Mutations in an antibody Fv against the kinase ROS

Target, a sequence from the proto-oncogene tyrosine-protein kinase ROS of Rhizoctonia solani: MDQSIRWAAPELLEGREAPTDKGDIYSLGMTILEVLTGSQPYAGIDALTALENIISGKLPERPEKYLPSGSKPADLLWSLLNDCWAYDPQQRPAAAKVQDKLGSLVAKFTQEFSAGV

Starting Fv: VH: QVQLQQSGPELVRPGVSVKISCKGSGYLITTRALHWVKQSHAESLEWIGVIFQRYGMANYNQKFKDKATMTVDISSSTAYLELARLTSEDSAIYYCARRPLYADEVDYWGQGTLVTVSS VL: DIVMTQTPKFLLVSAGDKVTITCKASQSISRDVTWYQQKPGQSPKLLIYYASNRAAGVPDRFTGSGYGTDFTFTISTVQAEDLAVYFCQQDFSLPYTFGGGTKVEIK

A model of the two together, with the target as the first chain:
Amino acid sequence: MDQSIRWAAPELLEGREAPTDKGDIYSLGMTILEVLTGSQPYAGIDALTALENIISGKLPERPEKYLPSGSKPADLLWSLLNDCWAYDPQQRPAAAKVQDKLGSLVAKFTQEFSAGV
Amino acid sequence: QVQLQQSGPELVRPGVSVKISCKGSGYLITTRALHWVKQSHAESLEWIGVIFQRYGMANYNQKFKDKATMTVDISSSTAYLELARLTSEDSAIYYCARRPLYADEVDYWGQGTLVTVSS
Amino acid sequence: DIVMTQTPKFLLVSAGDKVTITCKASQSISRDVTWYQQKPGQSPKLLIYYASNRAAGVPDRFTGSGYGTDFTFTISTVQAEDLAVYFCQQDFSLPYTFGGGTKVEIK
């Protein structure tokens, strides 16, 4: 029913695995990307190409407008997203670890604003 | 071991149709996109189209829209390329190919099927 | 359709020479360029994907680079076994067009 191909993990789209919490971590990464950019994953790319990109392991481009290279918080968030998108589901972080890293990033933003004022 | 095995060479008369097969082994051919490529000369590769049976998706290069038909037989894990109303311009080697997985870093090509249209 | 303009069409080189082949896309295609090698009588073989990633088992002398519209494929020290036709292909958007090919001969 769901037309969420662009958020789905490669193993799910290939039919190799039933839905798992590791597949949900992949989808969470794509949702975070969507929130950051305001656009679906692989924006401007046709559905068949996007599907083939996911299944082959070709990841979305880093959105430099929103996650500029060289910004430490942006680099850390991009690294976390790439961890969520590990091709091997067993290499993806558990949900609790993703929460901890996101919370740490929020704390770093808060701390940097306080210190830099 | 992933392999794509194509049917043998075809020598055909103008105006008939030919159906080339591409059998996947080591994986289910329906679970990945399968590409078809035409090679008319050593320096000429043309993309014909892609079929992804699991999702009911196919896309044809407009040049081949009225020439080529891609199908998949799920039970035999075999893809087919049918070429209609053959002319001498259709004489070529035809390949099926699957794009690489990130983890494998290897693409897979069939061995090619030579189609010769006699004049 | 995205046109891939591949140059040169032909190279006659000596073993040990550096080979450079370029593909220019008619619009930006990010890094969505693949380079193939096709030796006589064989199917095409993937060498480089996503502009710069070496496929499994591909020797270090083969490299790719580029972003946007201008892409380069290099053989740093060509060997006799590298006699082949080389193709670029874009996989950014349908139809996935090929370059016109570069025939490399070793004298």

The site centered on a target helix presenting Leu48, Thr49, Leu51, Glu52, Ile55 and Ser56. Ile5, Leu13 and Glu14 lay nearby, and the flanking loops supplied Asp46, Lys58 and Glu61. The heavy chain initially covered the hydrophobic residues, while the light chain mostly met polar ones.

Binder residues carry H: or L: for the heavy or light chain, and unprefixed residues belong to the target. Numbering is sequential along each chain. All structures and binding effects were computed by a predictive model, and none was measured. Each step was compared with the reference, the best design up to that point.

Step 1. H:P100E and H:L101E changed CDR-H3, where the proline had grazed Ser56 and the leucine had lightly touched Glu14, Ile55, Ser56 and Tyr87. The predicted verdict was destabilizing for binding, and the starting design remained the reference. H:Glu100 still grazed Ser56, while H:Glu101 found no lasting contact. Two acids may have been unwelcome near Glu14 and Glu52, and removing the proline may have loosened the loop.

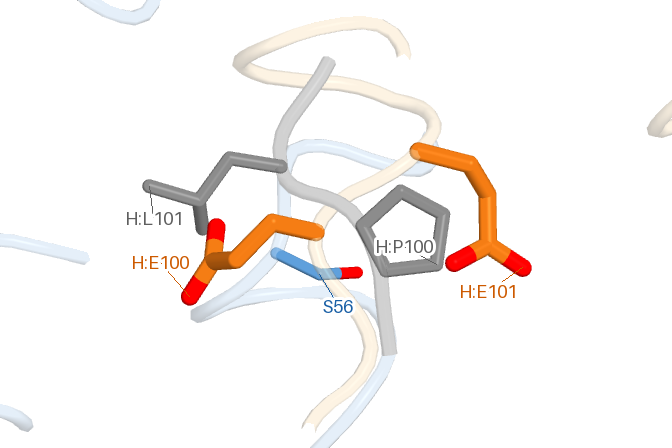
H:P100E and H:L101E beside Ser56, with the old binder overlaid on the new pose, old side chains in gray, new ones in orange and target residues in blue. Dashes in these pictures mark polar contacts in a single prediction; the text goes by what most predictions agree on, which may be fewer bonds.

Step 2. H:R54M and H:Y55E replaced two CDR-H2 residues that hydrogen-bonded to the Leu13 backbone; the tyrosine also packed against Ile5, Leu13 and Leu51. The pair was expected to lower affinity sharply and was dropped. The model could not place the variant reliably. Methionine lacks arginine's side-chain donors, and glutamate is a poor cover for a hydrophobic patch, so either mutation could have been responsible.

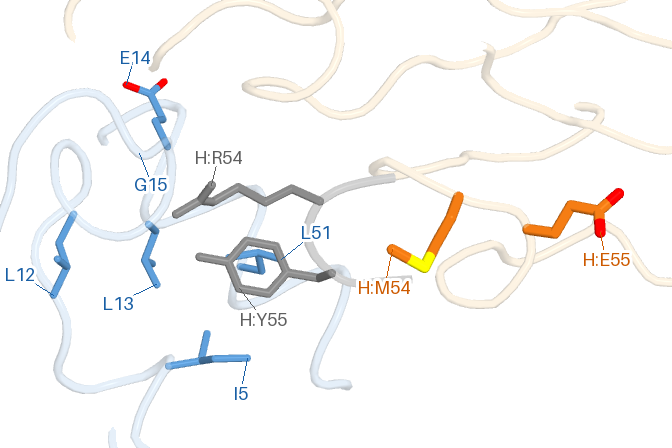
H:R54M and H:Y55E overlaid on the earlier design's pose, near Ile5, Leu13, Glu14 and Leu51.

Step 3. H:Y55H altered the same tyrosine, while L:L94S replaced a CDR-L3 leucine resting against Asp46. The model estimated that together they greatly diminished binding, so the reference stood. No dependable pose emerged. The smaller, more polar histidine may have covered Ile5, Leu13 and Leu51 less well, but this step could not separate the two mutations.

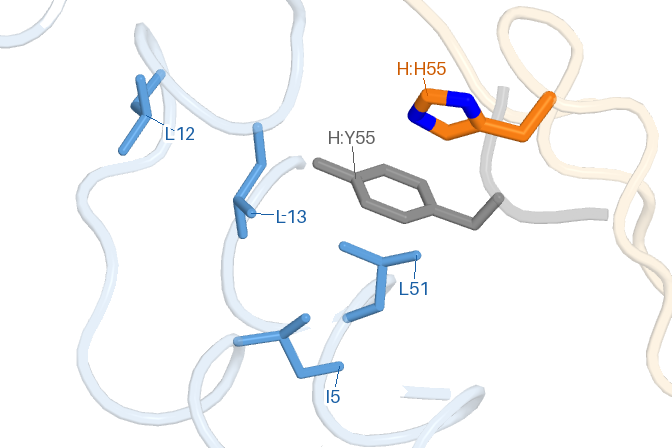
H:Y55H with Ile5, Leu12, Leu13 and Leu51.

Step 4. L:S30E replaced a serine hydrogen-bonded to Glu61, and L:Y50F removed the hydroxyl from a ring lying against Lys58. Introducing both was predicted to lower binding substantially, and neither was kept. The binding geometry was again uncertain. Repulsion between the new glutamate and Glu61 was a plausible cause, although the missing hydroxyl may also have mattered.

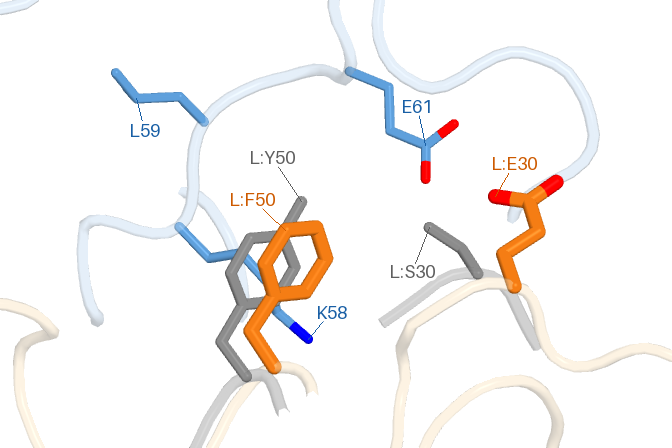
L:S30E and L:Y50F overlaid on the earlier design's pose, near Lys58, Leu59 and Glu61.

Step 5. H:A33G removed a CDR-H1 methyl group that pressed against Glu52, and L:S93T enlarged a CDR-L3 serine that barely reached Asp46. The computed verdict was stabilizing for binding, and this variant became the reference. The H:Gly33 backbone hydrogen-bonded to Glu52, while L:Thr93 brushed both Asp46 and Thr49. Glycine may have let the carboxylate approach the main chain, though neither mutation was tested alone. The gain came despite the loss of the salt bridge between H:Arg99 and Glu52.

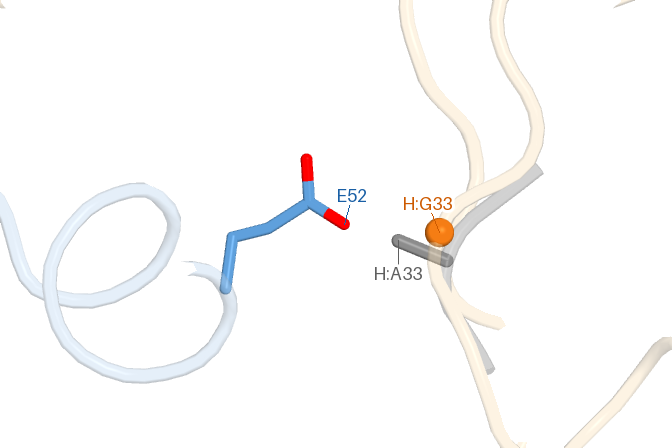
H:A33G beside Glu52.

Step 6. H:A58S changed a CDR-H2 alanine in slight contact with Leu48, and L:L94S again replaced the leucine against Asp46. The pair was expected to raise affinity greatly, and both mutations entered the reference. H:Ser58 remained marginal, but L:Ser94 hydrogen-bonded to Asp46 through both backbone and side chain. Small donors suit a carboxylate better than leucine does, making this the likelier source of the gain, although the same mutation had fared badly in step 3 with another partner and background.

The interface also shifted. H:Phe52 added packing against Leu48 and Glu52, and H:Arg54 bonded to the Glu14 backbone. The H:Arg32 salt bridge to Glu14 disappeared, as did the hydrogen bonds from H:Gly33 and H:His35 to Glu52.

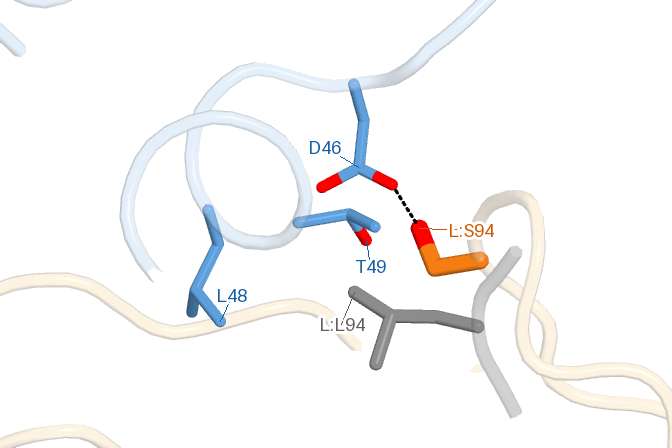
L:L94S with Asp46, Leu48 and Thr49.

Step 7. H:L101D replaced a leucine that now packed against Glu52, Ile55 and Ser56, while H:A103R changed an alanine with no persistent target contact. The model estimated that binding was essentially unchanged, and the reference was retained. H:Asp101 only grazed Ser56, but H:Arg103 lay against Tyr87 and hydrogen-bonded to it. H:Arg32 regained Glu14 and Ile55, H:His35 regained Glu52, and H:Tyr102 left Gly57. The added contacts may have offset the lost leucine packing.

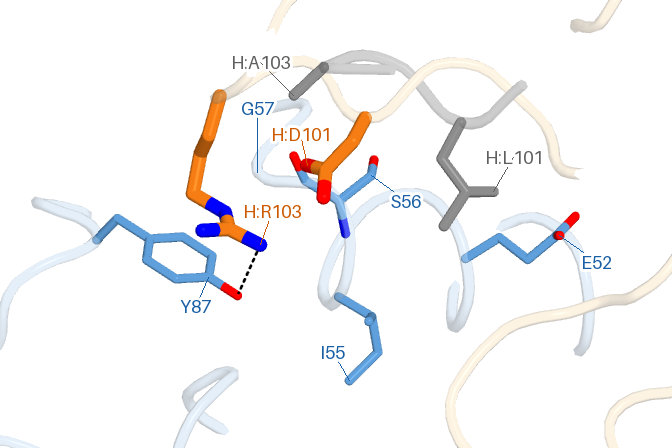
H:L101D and H:A103R with Glu52, Ile55, Ser56, Gly57 and Tyr87.

Step 8. H:Y55H was combined with H:L101D, replacing the tyrosine on Leu13 and Leu51 and the leucine on Glu52, Ile55 and Ser56. Introducing them was predicted to lower binding, and the pair was set aside. H:His55 preserved the packing partners and the hydrogen bond to the Leu13 backbone, but H:Asp101 had no steady partner and H:Phe52 lost Leu48. Reduced hydrophobic coverage, this time without an arginine reaching Tyr87, may have accounted for the decline.

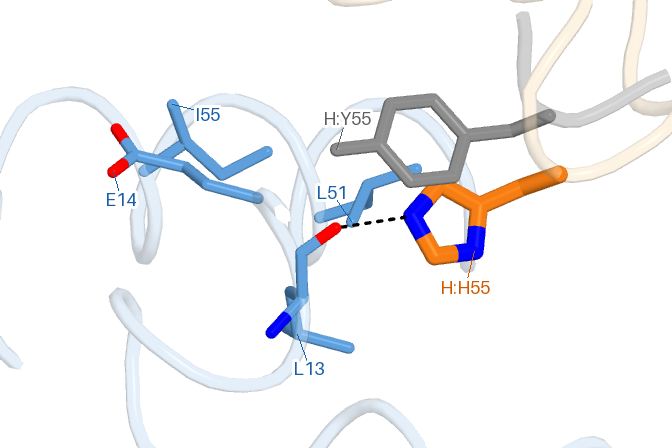
H:Y55H with Leu13, Glu14, Leu51 and Ile55.

Step 9. L:D32E lengthened the CDR-L1 acid that formed a salt bridge with Lys58, and L:S94H replaced the serine bonded to Asp46. The predicted verdict was strongly destabilizing, leaving the reference in place. L:Glu32 kept the salt bridge. L:His94 kept the bonds to Asp46, added one to Thr49 and packed against Asp46 and Leu48. Elsewhere, H:Asn59 lost its hydrogen bond to Asp46 and H:Met57 lost Ala47. The larger side chains may have displaced their neighbors, but the contacts did not explain so large a drop.

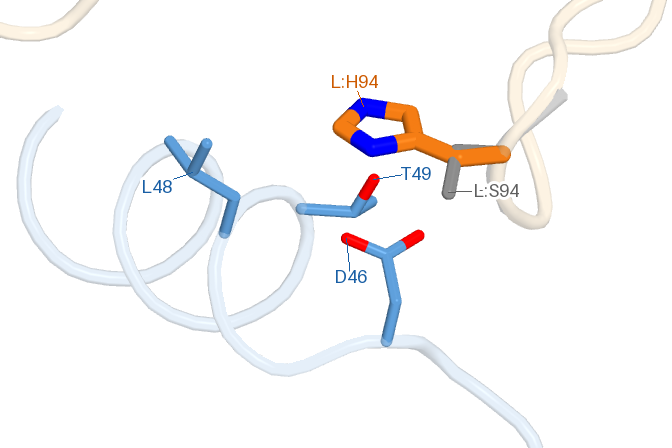
L:S94H with Asp46, Leu48 and Thr49.

Step 10. H:F52Y added a hydroxyl to the ring spanning Leu48, Leu51, Glu52 and Ile55, while L:F92L replaced a CDR-L3 ring against Ile45. These mutations were expected to lower affinity and were not adopted. L:Leu92 still reached Ile45, but H:Tyr52 lost Ile55. L:Thr93 and L:Ser94 each lost a hydrogen bond to Asp46, and H:Met57 left Ala47. Either the polar ring tip or the reshaped CDR-L3 could have disturbed the fit.

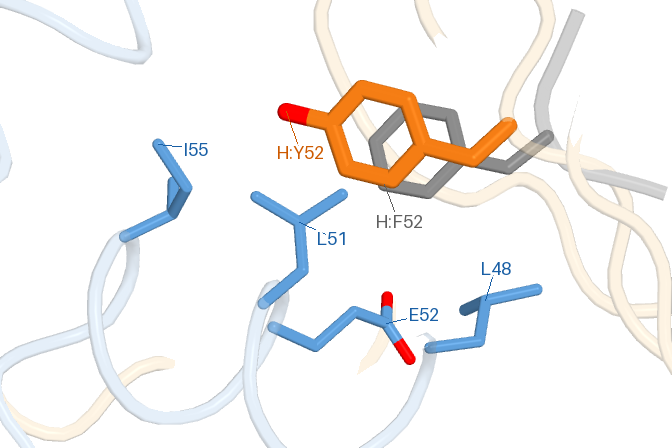
H:F52Y with Leu48, Leu51, Glu52 and Ile55.

Step 11. H:F52W enlarged the same ring, and L:T93N replaced a threonine that by now hydrogen-bonded to the backbone and side chain of Asp46. The model estimated that they diminished binding, so the reference held. H:Trp52 lost Leu48. L:Asn93 bonded to the backbones of Gly44 and Asp46 and packed against Ile45, but no longer engaged the carboxylate. H:Tyr102 traded its Gly57 packing for a hydrogen bond to Glu14. Both replacements may have matched their partners' shapes less closely.

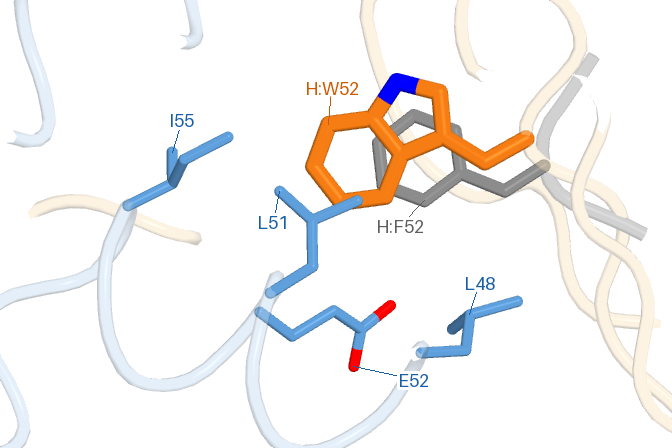
H:F52W with Leu48, Leu51, Glu52 and Ile55.

Step 12. H:R54Y replaced the arginine bonded to the Glu14 backbone, and H:Y55H again changed the tyrosine on Leu13 and Leu51. Introducing the pair was predicted to lower binding markedly, and it was discarded. H:Tyr54 rested against Gly15 without the hydrogen bond, while H:His55 kept the tyrosine's contacts. H:Phe52 lost Leu48 and Glu52, and L:Thr93 lost its bond to the Asp46 backbone. The arginine may have helped seat CDR-H2, although histidine at H:55 could have contributed, since every variant carrying it had fared worse.

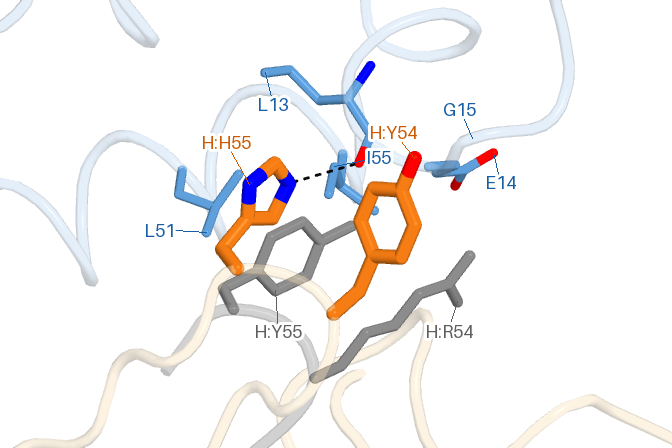
H:R54Y and H:Y55H with Leu13, Glu14, Gly15, Leu51 and Ile55.

Step 13. H:M57F replaced a methionine nestled against Ile5, Ala47 and Leu48, while L:F92M replaced the ring on Ile45. The computed verdict was severely destabilizing for binding, and the reference was unchanged. No trustworthy pose was available to explain it. A rigid ring may not have fitted where the flexible methionine had, and the loss of L:Phe92 may have added to the cost.

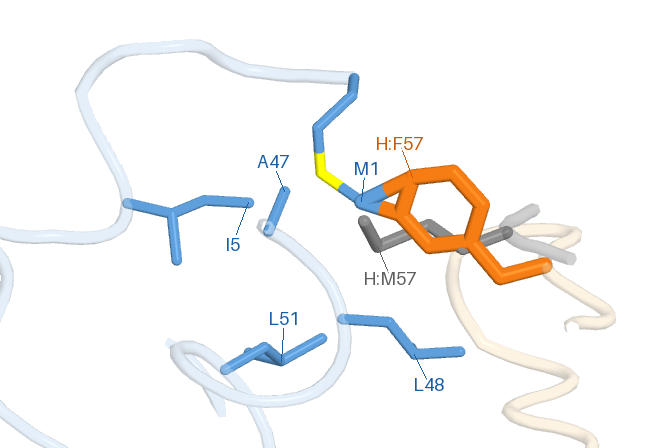
H:M57F with Met1, Ile5, Ala47, Leu48 and Leu51.

Step 14. H:F52H changed the ring on Leu48, Leu51, Glu52 and Ile55, and H:Y102F removed the hydroxyl from a CDR-H3 tyrosine against Gly57 and Lys58. The combination was expected to lower affinity and was not carried forward. H:His52 retained only Leu51. H:Phe102 kept Lys58, lost Gly57 and formed a backbone-to-backbone hydrogen bond with Ser56. Poorer coverage of the helix by the small, polar histidine seemed the likelier cause.

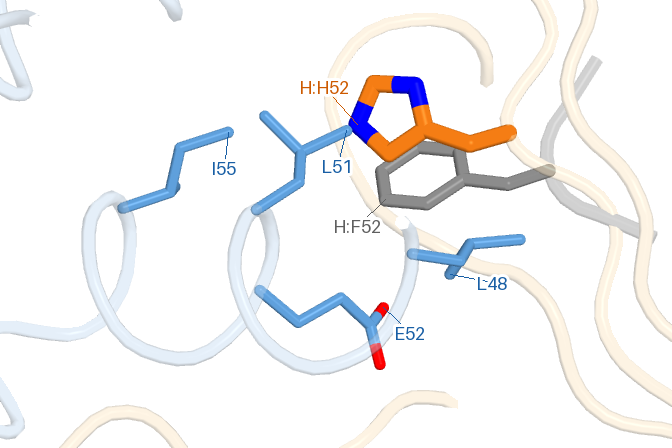
H:F52H with Leu48, Leu51, Glu52 and Ile55.

The best design overall was the reference from step 6, carrying H:A33G, H:A58S, L:S93T and L:L94S. It was predicted to bind far better than the starting Fv, with a confidently modelled interface.

Final Fv: VH: QVQLQQSGPELVRPGVSVKISCKGSGYLITTRGLHWVKQSHAESLEWIGVIFQRYGMSNYNQKFKDKATMTVDISSSTAYLELARLTSEDSAIYYCARRPLYADEVDYWGQGTLVTVSS VL: DIVMTQTPKFLLVSAGDKVTITCKASQSISRDVTWYQQKPGQSPKLLIYYASNRAAGVPDRFTGSGYGTDFTFTISTVQAEDLAVYFCQQDFTSPYTFGGGTKVEIK

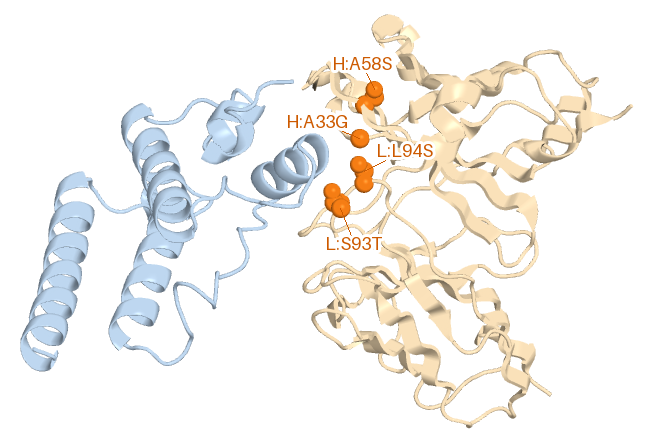
The final complex, with the target in pale blue, the binder in pale orange and side chains that differ from the start as orange spheres.

The predictions favored close hydrophobic coverage of the central helix and its neighbors. Phenylalanine at H:52 spanned Leu48, Leu51, Glu52 and Ile55, and variants with tyrosine, tryptophan or histidine there each lost part of that contact. Around it, H:Val50 met Leu48, flexible H:Met57 covered Ile5, Ala47 and Leu48, and H:Tyr55 covered Leu13 and Leu51. H:Leu101 and L:Phe92 added packing on Ile55 and Ile45 respectively, and H:Tyr102 lay against Gly57 and Lys58.

At the rim, the predictions favored compact hydrogen-bond donors around Asp46, supplied by L:Thr93, L:Ser94 and H:Asn59. The other polar anchors were H:Arg54 and H:Tyr55 on the Glu14 and Leu13 backbones, L:Asp32 on Lys58, L:Tyr96 on Thr49 and the framework residue L:Tyr67 on Glu61.

Because mutations came in pairs, the warnings for individual positions remained inferences. The predictions argued against acids facing the hydrophobic patch or the target's glutamates, histidine at H:55, and greater bulk at H:57 or L:94. Restoring the H:Arg32 salt bridge to Glu14 and the H:His35 bond to Glu52 never brought a predicted gain; the model appeared to favor preserving the helix packing and the hydrogen bonds around Asp46.